# Recognizing a loop-rich surface on a lipocalin

A protein surface made of loops poses two problems at once. Its exposed aromatic rings need shelter from water, while its hydroxyl and backbone groups need new hydrogen-bond partners once covered. The target here, a lipocalin/cytosolic fatty-acid binding domain-containing protein from Cytophagales, presents such a surface to a 65-residue minibinder. All structures and binding outcomes below are computed predictions, not assay results.

Target sequence: MKYVVVPLILLLLFSCNESGDENDPLETVSVDLEKYTGRWYEIASFPNTFQEGCKCTYAEYTKKEDYIKVYNRCIQDGEVSDISGKAFPAGEGKLKVQFFWPFKGDYYVIDVGDNYEYALVGAPSRGSLWILSRTREIDDDLFNRLVKLAEDNGFDTSQLQKTPQEGCES

Starting binder: DEERERAIKKAAELIREFLPEYTEEELEEKLREAIKHNKLDFNYYGVILYVKDGKLYVYDLREKQ

Predicted structure:
Amino acid sequence: MKYVVVPLILLLLFSCNESGDENDPLETVSVDLEKYTGRWYEIASFPNTFQEGCKCTYAEYTKKEDYIKVYNRCIQDGEVSDISGKAFPAGEGKLKVQFFWPFKGDYYVIDVGDNYEYALVGAPSRGSLWILSRTREIDDDLFNRLVKLAEDNGFDTSQLQKTPQEGCES
Amino acid sequence: DEERERAIKKAAELIREFLPEYTEEELEEKLREAIKHNKLDFNYYGVILYVKDGKLYVYDLREKQ
């Protein structure tokens, strides 16, 4: 019966829209904020105008009573370029980061190593992505696994750029 | 007024690259909120925004020659 088939096909087509990759919830992992503090070197990130020419990029997180102090730093054109802000817990593996009132950005921890040796961080829009590590370098196997994980979560990893970490003072 | 709206649009355009997770319309709404509360704190990479006496001030020092 043509009419019976047509209604079923319409329902299936309607259900196919549920597999959209945009604005799907970005899954996060549980994070112990005490273990997450300290220095994180940027291994790779999506490009932005302000990091153009940035080398030796890292973030330093310090736990305070009601927030996490955020300090981001790079060497840009041979000089220190840095900024400080606050991160507020916003759920499991979720932070809201504020550098300038009244603006906040979403910071979602997509994966973190069992020993907090690496982190994959992104925005729920998939417009921002960071690969972070306690060391200035990670092996290619770990890097490729994190890229694959980001792809599986809907990020366009063709934008990902490795951050120069050679010759940096620790 | 039209001068205020022009300043809001200019400010939103200037700061969007710092705040890529906001749409330009969302930034404009946040700037209107900042004007209403007489409070704004933005000074980054030669772009300076502030609110004084309910008025939005917008400076882009990067355009100097």

Each trial makes substitutions in the best design so far, initially the starting binder.

## 1. p.Phe18Tyr, p.Glu21Tyr and p.Tyr44Val

Binder Phe18, in the first helix, rests on target Phe50. Binder loop residue Glu21 touches target Ala123 and hydrogen-bonds to Ser125 and Ser128, while binder strand residue Tyr44 meets target Ile83 and Phe100.

This mutant should bind less avidly than the starting design, which is retained. It cannot be placed reliably on the target, so no contacts explain the result.

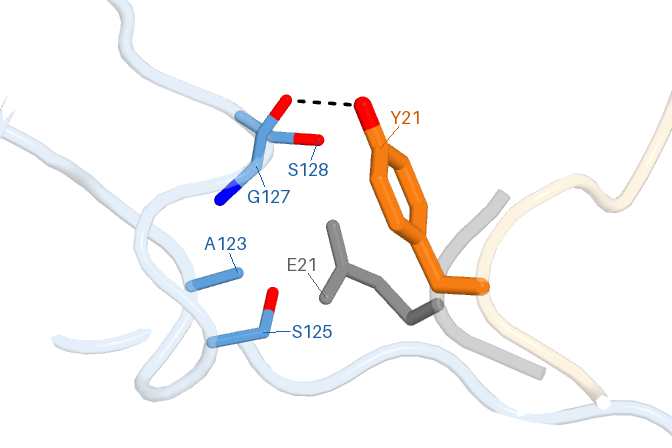
The p.Glu21Tyr substitution, with the old side chain gray, the new one orange, and target Ala123, Ser125, Gly127 and Ser128 blue. Only one of the repeated predictions is pictured each time, with dashes for its possible hydrogen bonds; the text goes by what most predictions agree on, which may be fewer bonds.

## 2. p.Glu17Leu and p.Lys39Phe

Binder Glu17, in the first helix, lies against target Thr49 and Phe50, and binder loop residue Lys39 against target Trp101.

On evaluation, this binder is predicted to bind more weakly than the starting design and is dropped. Its position is uncertain, although the result suggests that a hydrophobic side chain is not automatically a better neighbor for an aromatic ring.

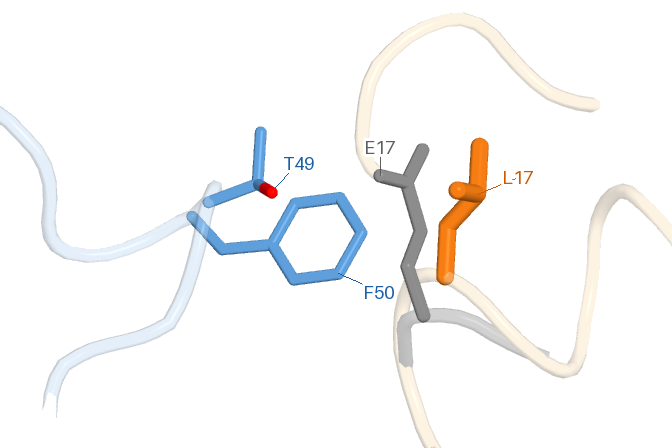
The p.Glu17Leu substitution, overlaid on the earlier pose, with target Thr49 and Phe50.

## 3. p.Leu31Met, p.Lys39Met and p.Tyr45His

Binder Leu31, in the second helix, grazes target Phe103, and binder Lys39 meets target Trp101. Binder loop residue Tyr45 touches target Phe50 and hydrogen-bonds to its backbone and to target Gln76 and Ser81.

The variant is expected to engage the target less strongly than the starting design and is set aside. With no dependable arrangement of the complex, the cause remains open.

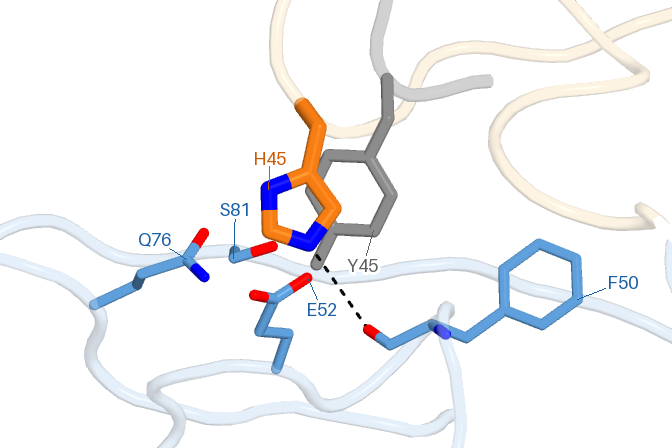
The p.Tyr45His substitution with target Phe50, Glu52, Gln76 and Ser81.

## 4. p.Leu19Phe

Binder Leu19, in the loop after the first helix, leans on target Phe103.

The predicted interface is likely far better than that of the starting design, and the substitution is carried forward. Phe19 meets the same target ring, while binder Glu21 loses its contact with target Ala123. The gain probably reflects better packing, since a broad aromatic face can cover a neighboring ring more fully than a branched aliphatic chain.

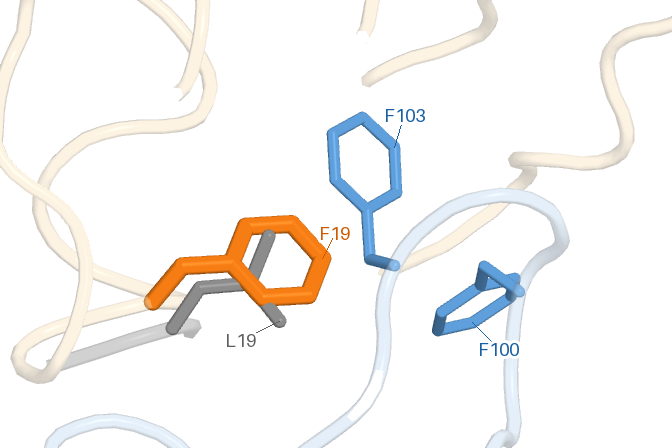
The p.Leu19Phe substitution with target Phe100 and Phe103.

## 5. p.Glu21Asp and p.Lys39Arg

Binder Glu21 now hydrogen-bonds only to target Ser125, and binder Lys39 still lies on target Trp101.

With both substitutions in place, predicted binding is stronger than for the best design so far, and both are kept. Asp21 nestles against target Ala123, Ser125 and Gly127, hydrogen-bonding to the Ser125 and Ser128 side chains and the Gly127 and Ser128 backbone. Arg39 stays on target Trp101, and binder Tyr22 shifts its packing from target Phe103 to Lys104. The shorter acid seems to fit its carboxylate better into this loop of hydrogen-bond donors, but arginine's flat guanidinium group may also contribute.

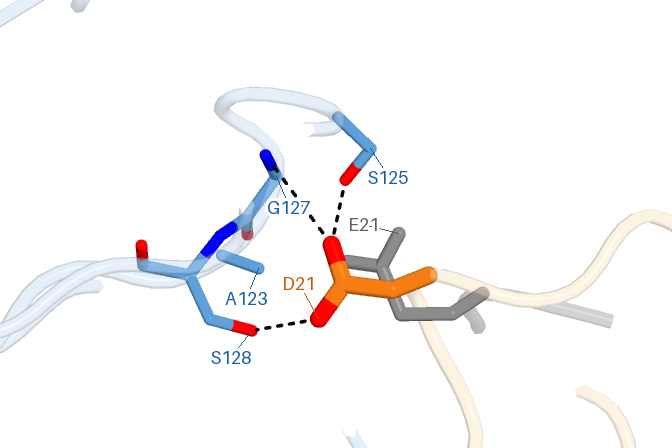
The p.Glu21Asp substitution with target Ala123, Ser125, Gly127 and Ser128.

## 6. p.Tyr44Ala, p.Tyr45Gln and p.Lys64Gln

Binder Tyr44 touches target Phe50, Ile83 and Phe100, while binder Tyr45 meets target Phe50 and hydrogen-bonds to Gln76. Lys64, near the binder's end, has no lasting target contact.

Predicted affinity is improved over the best design so far, and all three are carried forward. Ala44 touches target Phe50 and Phe100, Gln45 meets target Thr49 and hydrogen-bonds to the Phe50 backbone, and Gln64 remains unengaged. Binder Phe19 and Phe42 now also reach target Phe50. Removing bulk may let these rings close around it, although the individual substitutions are not separated.

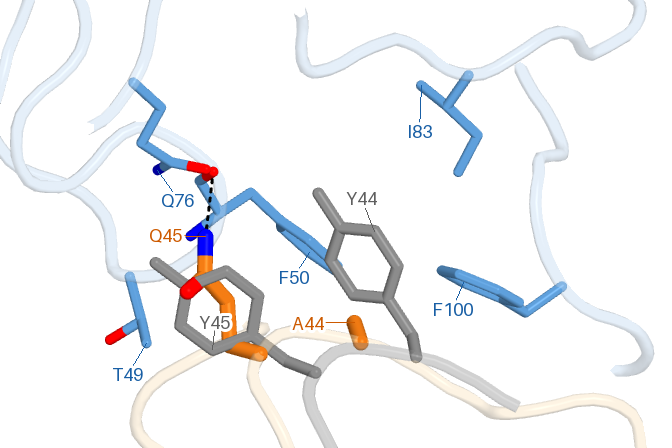
The p.Tyr45Gln and p.Tyr44Ala substitutions with target Thr49, Phe50, Gln76, Ile83 and Phe100.

## 7. p.Asn43Ser

Asn43, on the binder's strand, only brushes target Phe100.

The mutant should bind about as well as the best design so far and is not adopted. Ser43 is equally peripheral, which may explain the tolerance. Binder Gln45 gains a hydrogen bond to the target Thr49 backbone, while binder Asp41 and Ala44 stop packing against target Phe100.

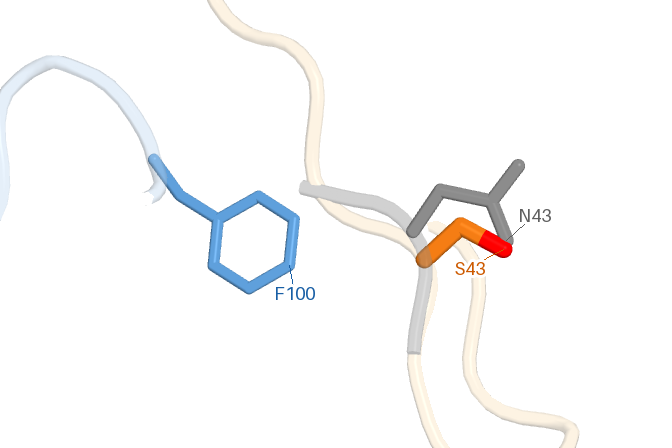
The p.Asn43Ser substitution with target Phe100.

## 8. p.Glu17Arg

Binder Glu17 rests against target Thr49 and hydrogen-bonds to it through its own backbone.

This binder is computed to bind more weakly than the best design so far and is dropped. Arg17 keeps both interactions, so local contacts do not explain the decline. The charge reversal may matter, as may the separation of binder Phe19 from target Phe50.

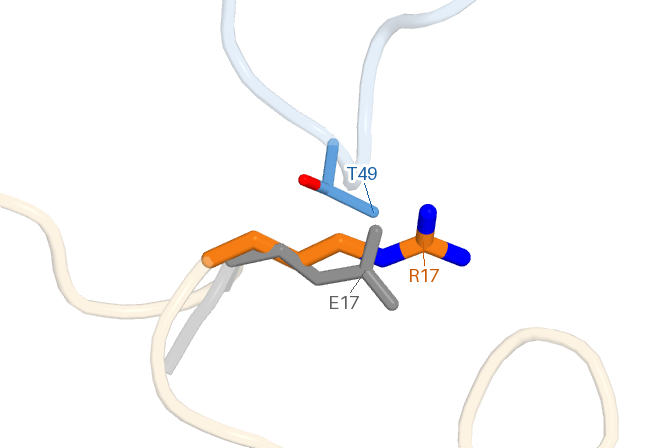
The p.Glu17Arg substitution with target Thr49.

## 9. p.Glu17His and p.Arg39Asp

Binder Glu17 adjoins target Thr49, and binder Arg39 lies along target Trp101.

The variant is predicted to engage the target far less strongly than the best design so far and is discarded. His17 keeps only the backbone hydrogen bond. Asp39 still touches target Trp101, but binder Asp41 loses its backbone pairing with that residue. Repulsion between the nearby aspartates could disturb the loop, though either substitution may be responsible.

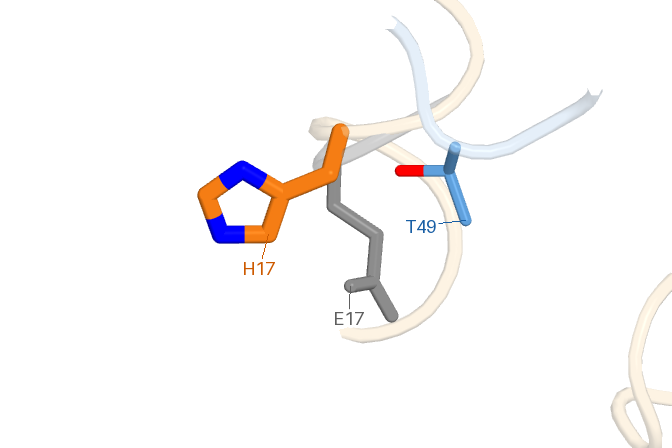
The p.Glu17His substitution with target Thr49.

## 10. p.Asp41Ser

Binder loop residue Asp41 touches target Phe100 and forms a backbone-to-backbone hydrogen bond with target Trp101.

The modelled interface is likely worse than that of the best design so far, so aspartate stays. Ser41 scarcely reaches target Phe100, and the hydrogen bond disappears. Because serine has the same backbone groups, the aspartate side chain probably helps hold them in position.

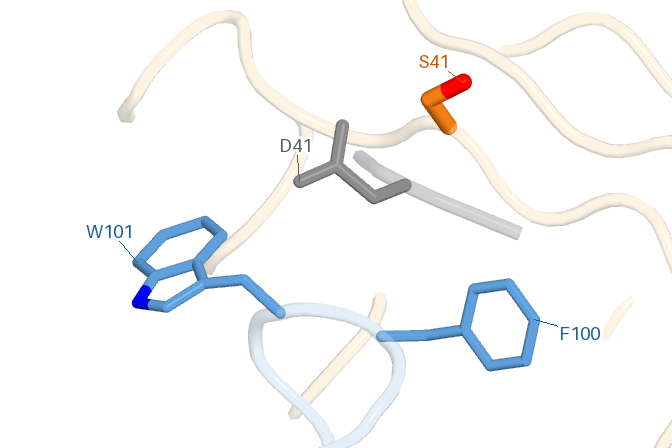
The p.Asp41Ser substitution with target Phe100 and Trp101.

## 11. p.Phe19Pro and p.Tyr22Ile

Binder Phe19 contacts target Phe50 and Phe103. Tyr22, in the same binder loop, hydrogen-bonds to the backbone of target Lys104.

With this pair in place, predicted binding is far weaker than for the best design so far, and neither is kept. No trustworthy pose emerges. Proline removes an aromatic ring and constrains the backbone, while isoleucine lacks a hydroxyl, and either change could be costly.

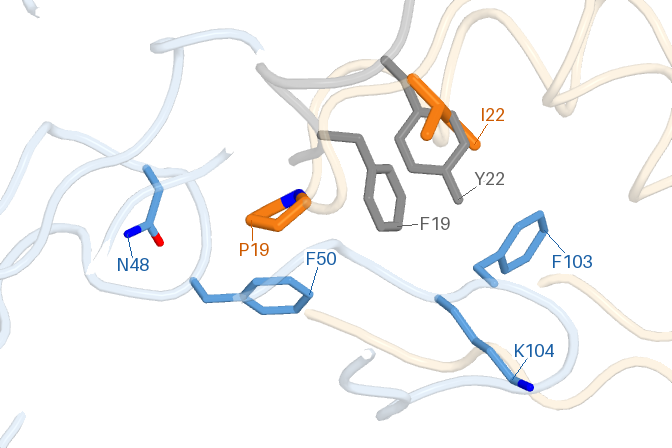
The p.Phe19Pro and p.Tyr22Ile substitutions with target Asn48, Phe50, Phe103 and Lys104.

## 12. p.Pro20Lys, p.Leu31Ala and p.Arg39His

Binder loop residue Pro20 skims target Gly127 and Ser128, binder Leu31 grazes target Phe103, and binder Arg39 meets target Trp101.

Predicted affinity is severely compromised relative to the best design so far, which stands. The binder shifts: His39 remains on target Trp101, but Lys20 and Ala31 make no persistent contact, and binder Asp21 loses its bonds to the target backbone. Proline and leucine may support the interface indirectly by shaping the binder.

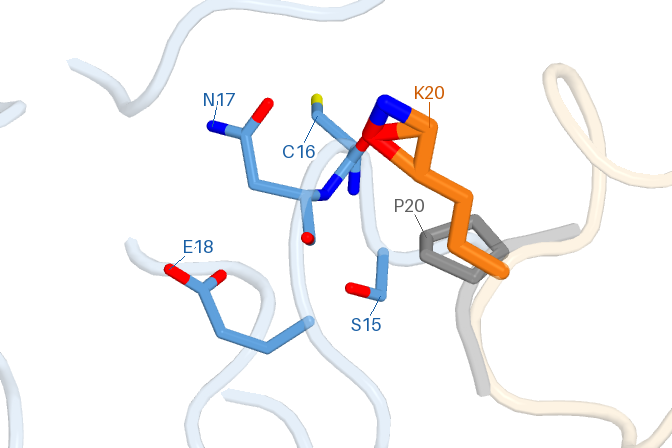
The p.Pro20Lys substitution, with the old binder overlaid on the new pose, and target Ser15, Cys16, Asn17 and Glu18.

## 13. p.Asp41Phe

Binder Asp41 sits against target Phe100 and pairs with the backbone of target Trp101.

The mutant should bind less avidly than the best design so far and is not retained. Phe41 makes only glancing contact with target Phe100, the backbone pairing is lost, and binder Leu40 leaves target Phe103. A large ring thus behaves much as serine does, again suggesting that aspartate sets the local geometry.

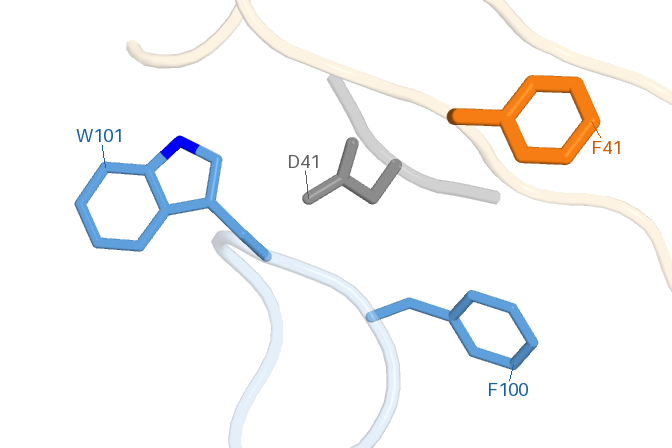
The p.Asp41Phe substitution with target Phe100 and Trp101.

## 14. p.Asp21Thr, p.His37Phe and p.Gln45His

Binder Asp21 hydrogen-bonds to target Ser125, Gly127 and Ser128. Binder His37, in the second helix, touches target Trp101, and binder Gln45 meets target Thr49 and the Phe50 backbone.

Once evaluated, this binder is expected to bind far more weakly than the best design so far and is dropped. Phe37 keeps its partner, and His45 touches target Thr49 and Phe50, bonding to the former's backbone. Thr21 loses the whole hydrogen-bond network, a plausible cause that this combination cannot isolate.

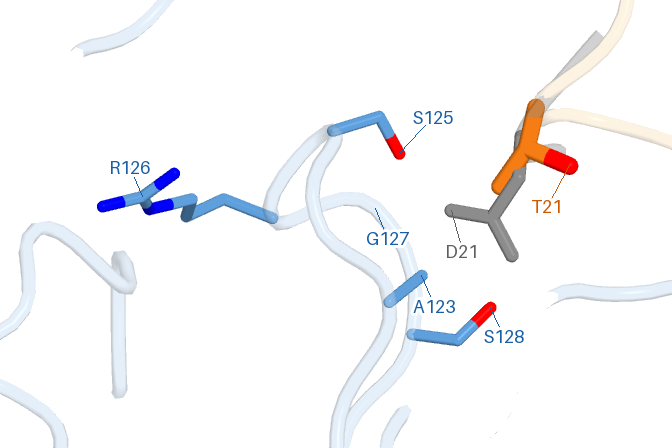
The p.Asp21Thr substitution with target Ala123, Ser125, Arg126, Gly127 and Ser128.

## 15. p.Phe18His

Binder Phe18 covers target Thr49 and Phe50.

In the prediction, the variant engages the target less strongly than the best design so far, so phenylalanine stays. His18 keeps both contacts and adds a hydrogen bond to target Thr49. However, binder Glu17 loses its own bond to that residue, and binder Phe19 and Ala44 leave target Phe50. The polar ring apparently suits this hydrophobic cluster less well.

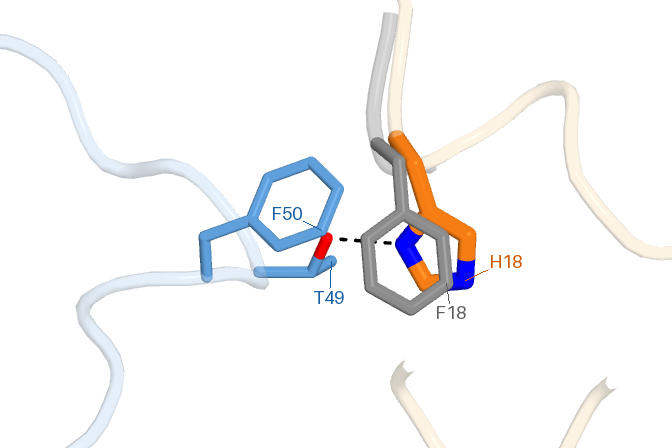
The p.Phe18His substitution with target Thr49 and Phe50.

## 16. p.Asp21Glu, p.Leu40Asn and p.Asp41Ser

Binder Asp21 bonds to the target loop around Ser125, binder loop residue Leu40 rests on target Phe103, and binder Asp41 meets target Phe100 and Trp101.

The computed interface is likely far worse than that of the best design so far, and the variant is discarded. Its contacts cannot be assigned with confidence. The p.Asp41Ser substitution is already unfavorable alone, and lengthening the acid and making position 40 polar may add to the penalty.

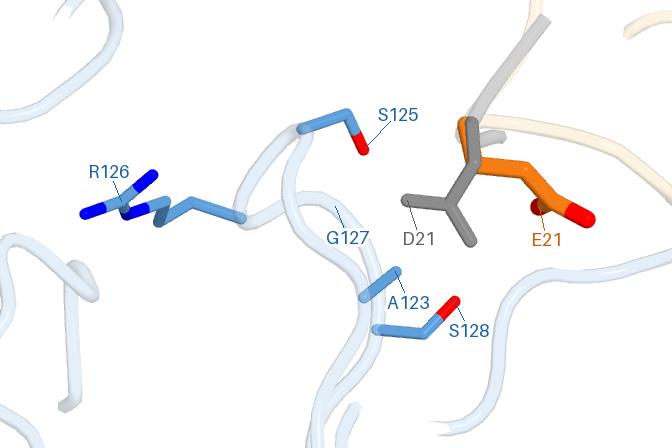
The p.Asp21Glu substitution, overlaid on the earlier pose, with target Ala123, Ser125, Arg126, Gly127 and Ser128.

## 17. p.Phe42Trp

Phe42, on the binder's strand, sits among target Phe50, Phe100 and Phe103.

With tryptophan in place, modelled binding is weaker than for the best design so far, which is kept. Trp42 touches the same rings, but binder Phe19 and Ala44 lose target Phe50, and binder Glu17 loses its bond to target Thr49. The larger indole probably crowds a closely fitted cluster.

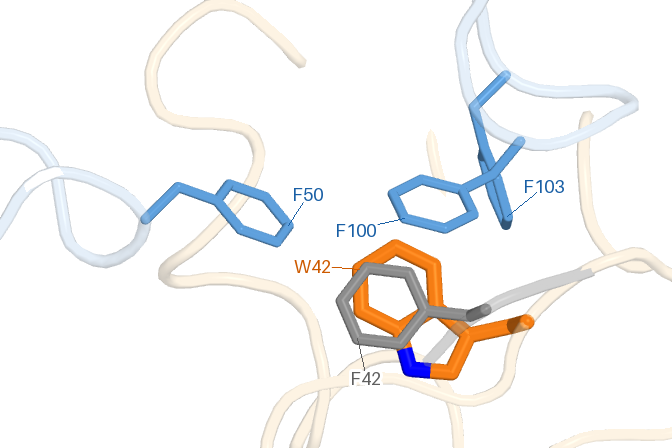
The p.Phe42Trp substitution with target Phe50, Phe100 and Phe103.

## 18. p.Gln45Glu

Binder Gln45 touches target Thr49 and hydrogen-bonds to the backbone of target Phe50.

Expected affinity is compromised relative to the best design so far, and glutamine stays. Glu45 loses the bond and only brushes these residues. An amide can donate a hydrogen bond whereas a similarly shaped carboxylate cannot, so this position probably calls for a donor.

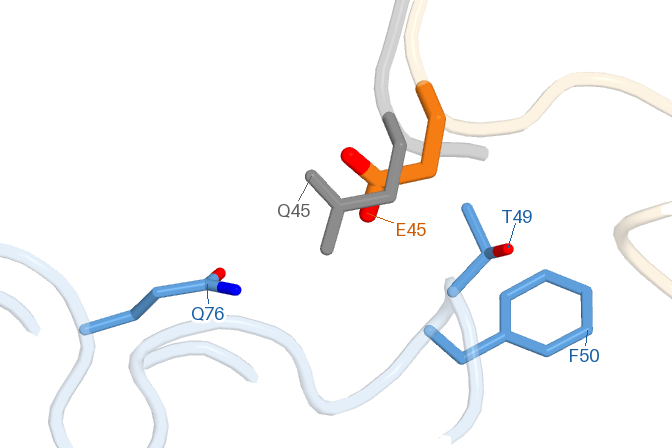
The p.Gln45Glu substitution with target Thr49, Phe50 and Gln76.

## What the target asks of a binder

The best design overall comes from trial 6 and is predicted to bind far better than the start, with a confidently modelled interface. It carries p.Leu19Phe, p.Glu21Asp, p.Lys39Arg, p.Tyr44Ala, p.Tyr45Gln and p.Lys64Gln.

Final binder: DEERERAIKKAAELIREFFPDYTEEELEEKLREAIKHNRLDFNAQGVILYVKDGKLYVYDLREQQ

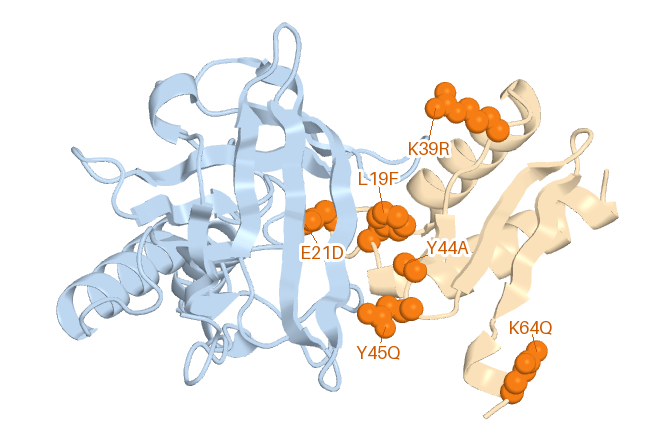
The final complex, with the target pale blue, the binder pale orange and side chains that differ from the start as orange spheres.

The predictions favor a close hydrophobic fit around target Phe50, Phe100 and Phe103. Binder phenylalanines at 18, 19 and 42 supply it, supported by Ile15, Leu27, Leu40 and a small residue at 44. Of the retained substitutions, only p.Leu19Phe is tested alone.

Around this core, they favor precisely placed polar groups on the binder: Asp21 for the target's Ser125 to Ser128 loop, Tyr22 for the target Lys104 backbone, and Gln45 for the target Phe50 backbone. Binder Asp41 pairs with the backbone of target Trp101, which binder His37 and Arg39 also contact, and binder Glu17 is preferred beside target Thr49.

The predictions argue against a larger ring at binder position 42, histidine at 18, arginine at 17, an acid at 45, and serine or phenylalanine at 41. On this surface, they favor side chains that fit their own partners while leaving neighboring contacts intact.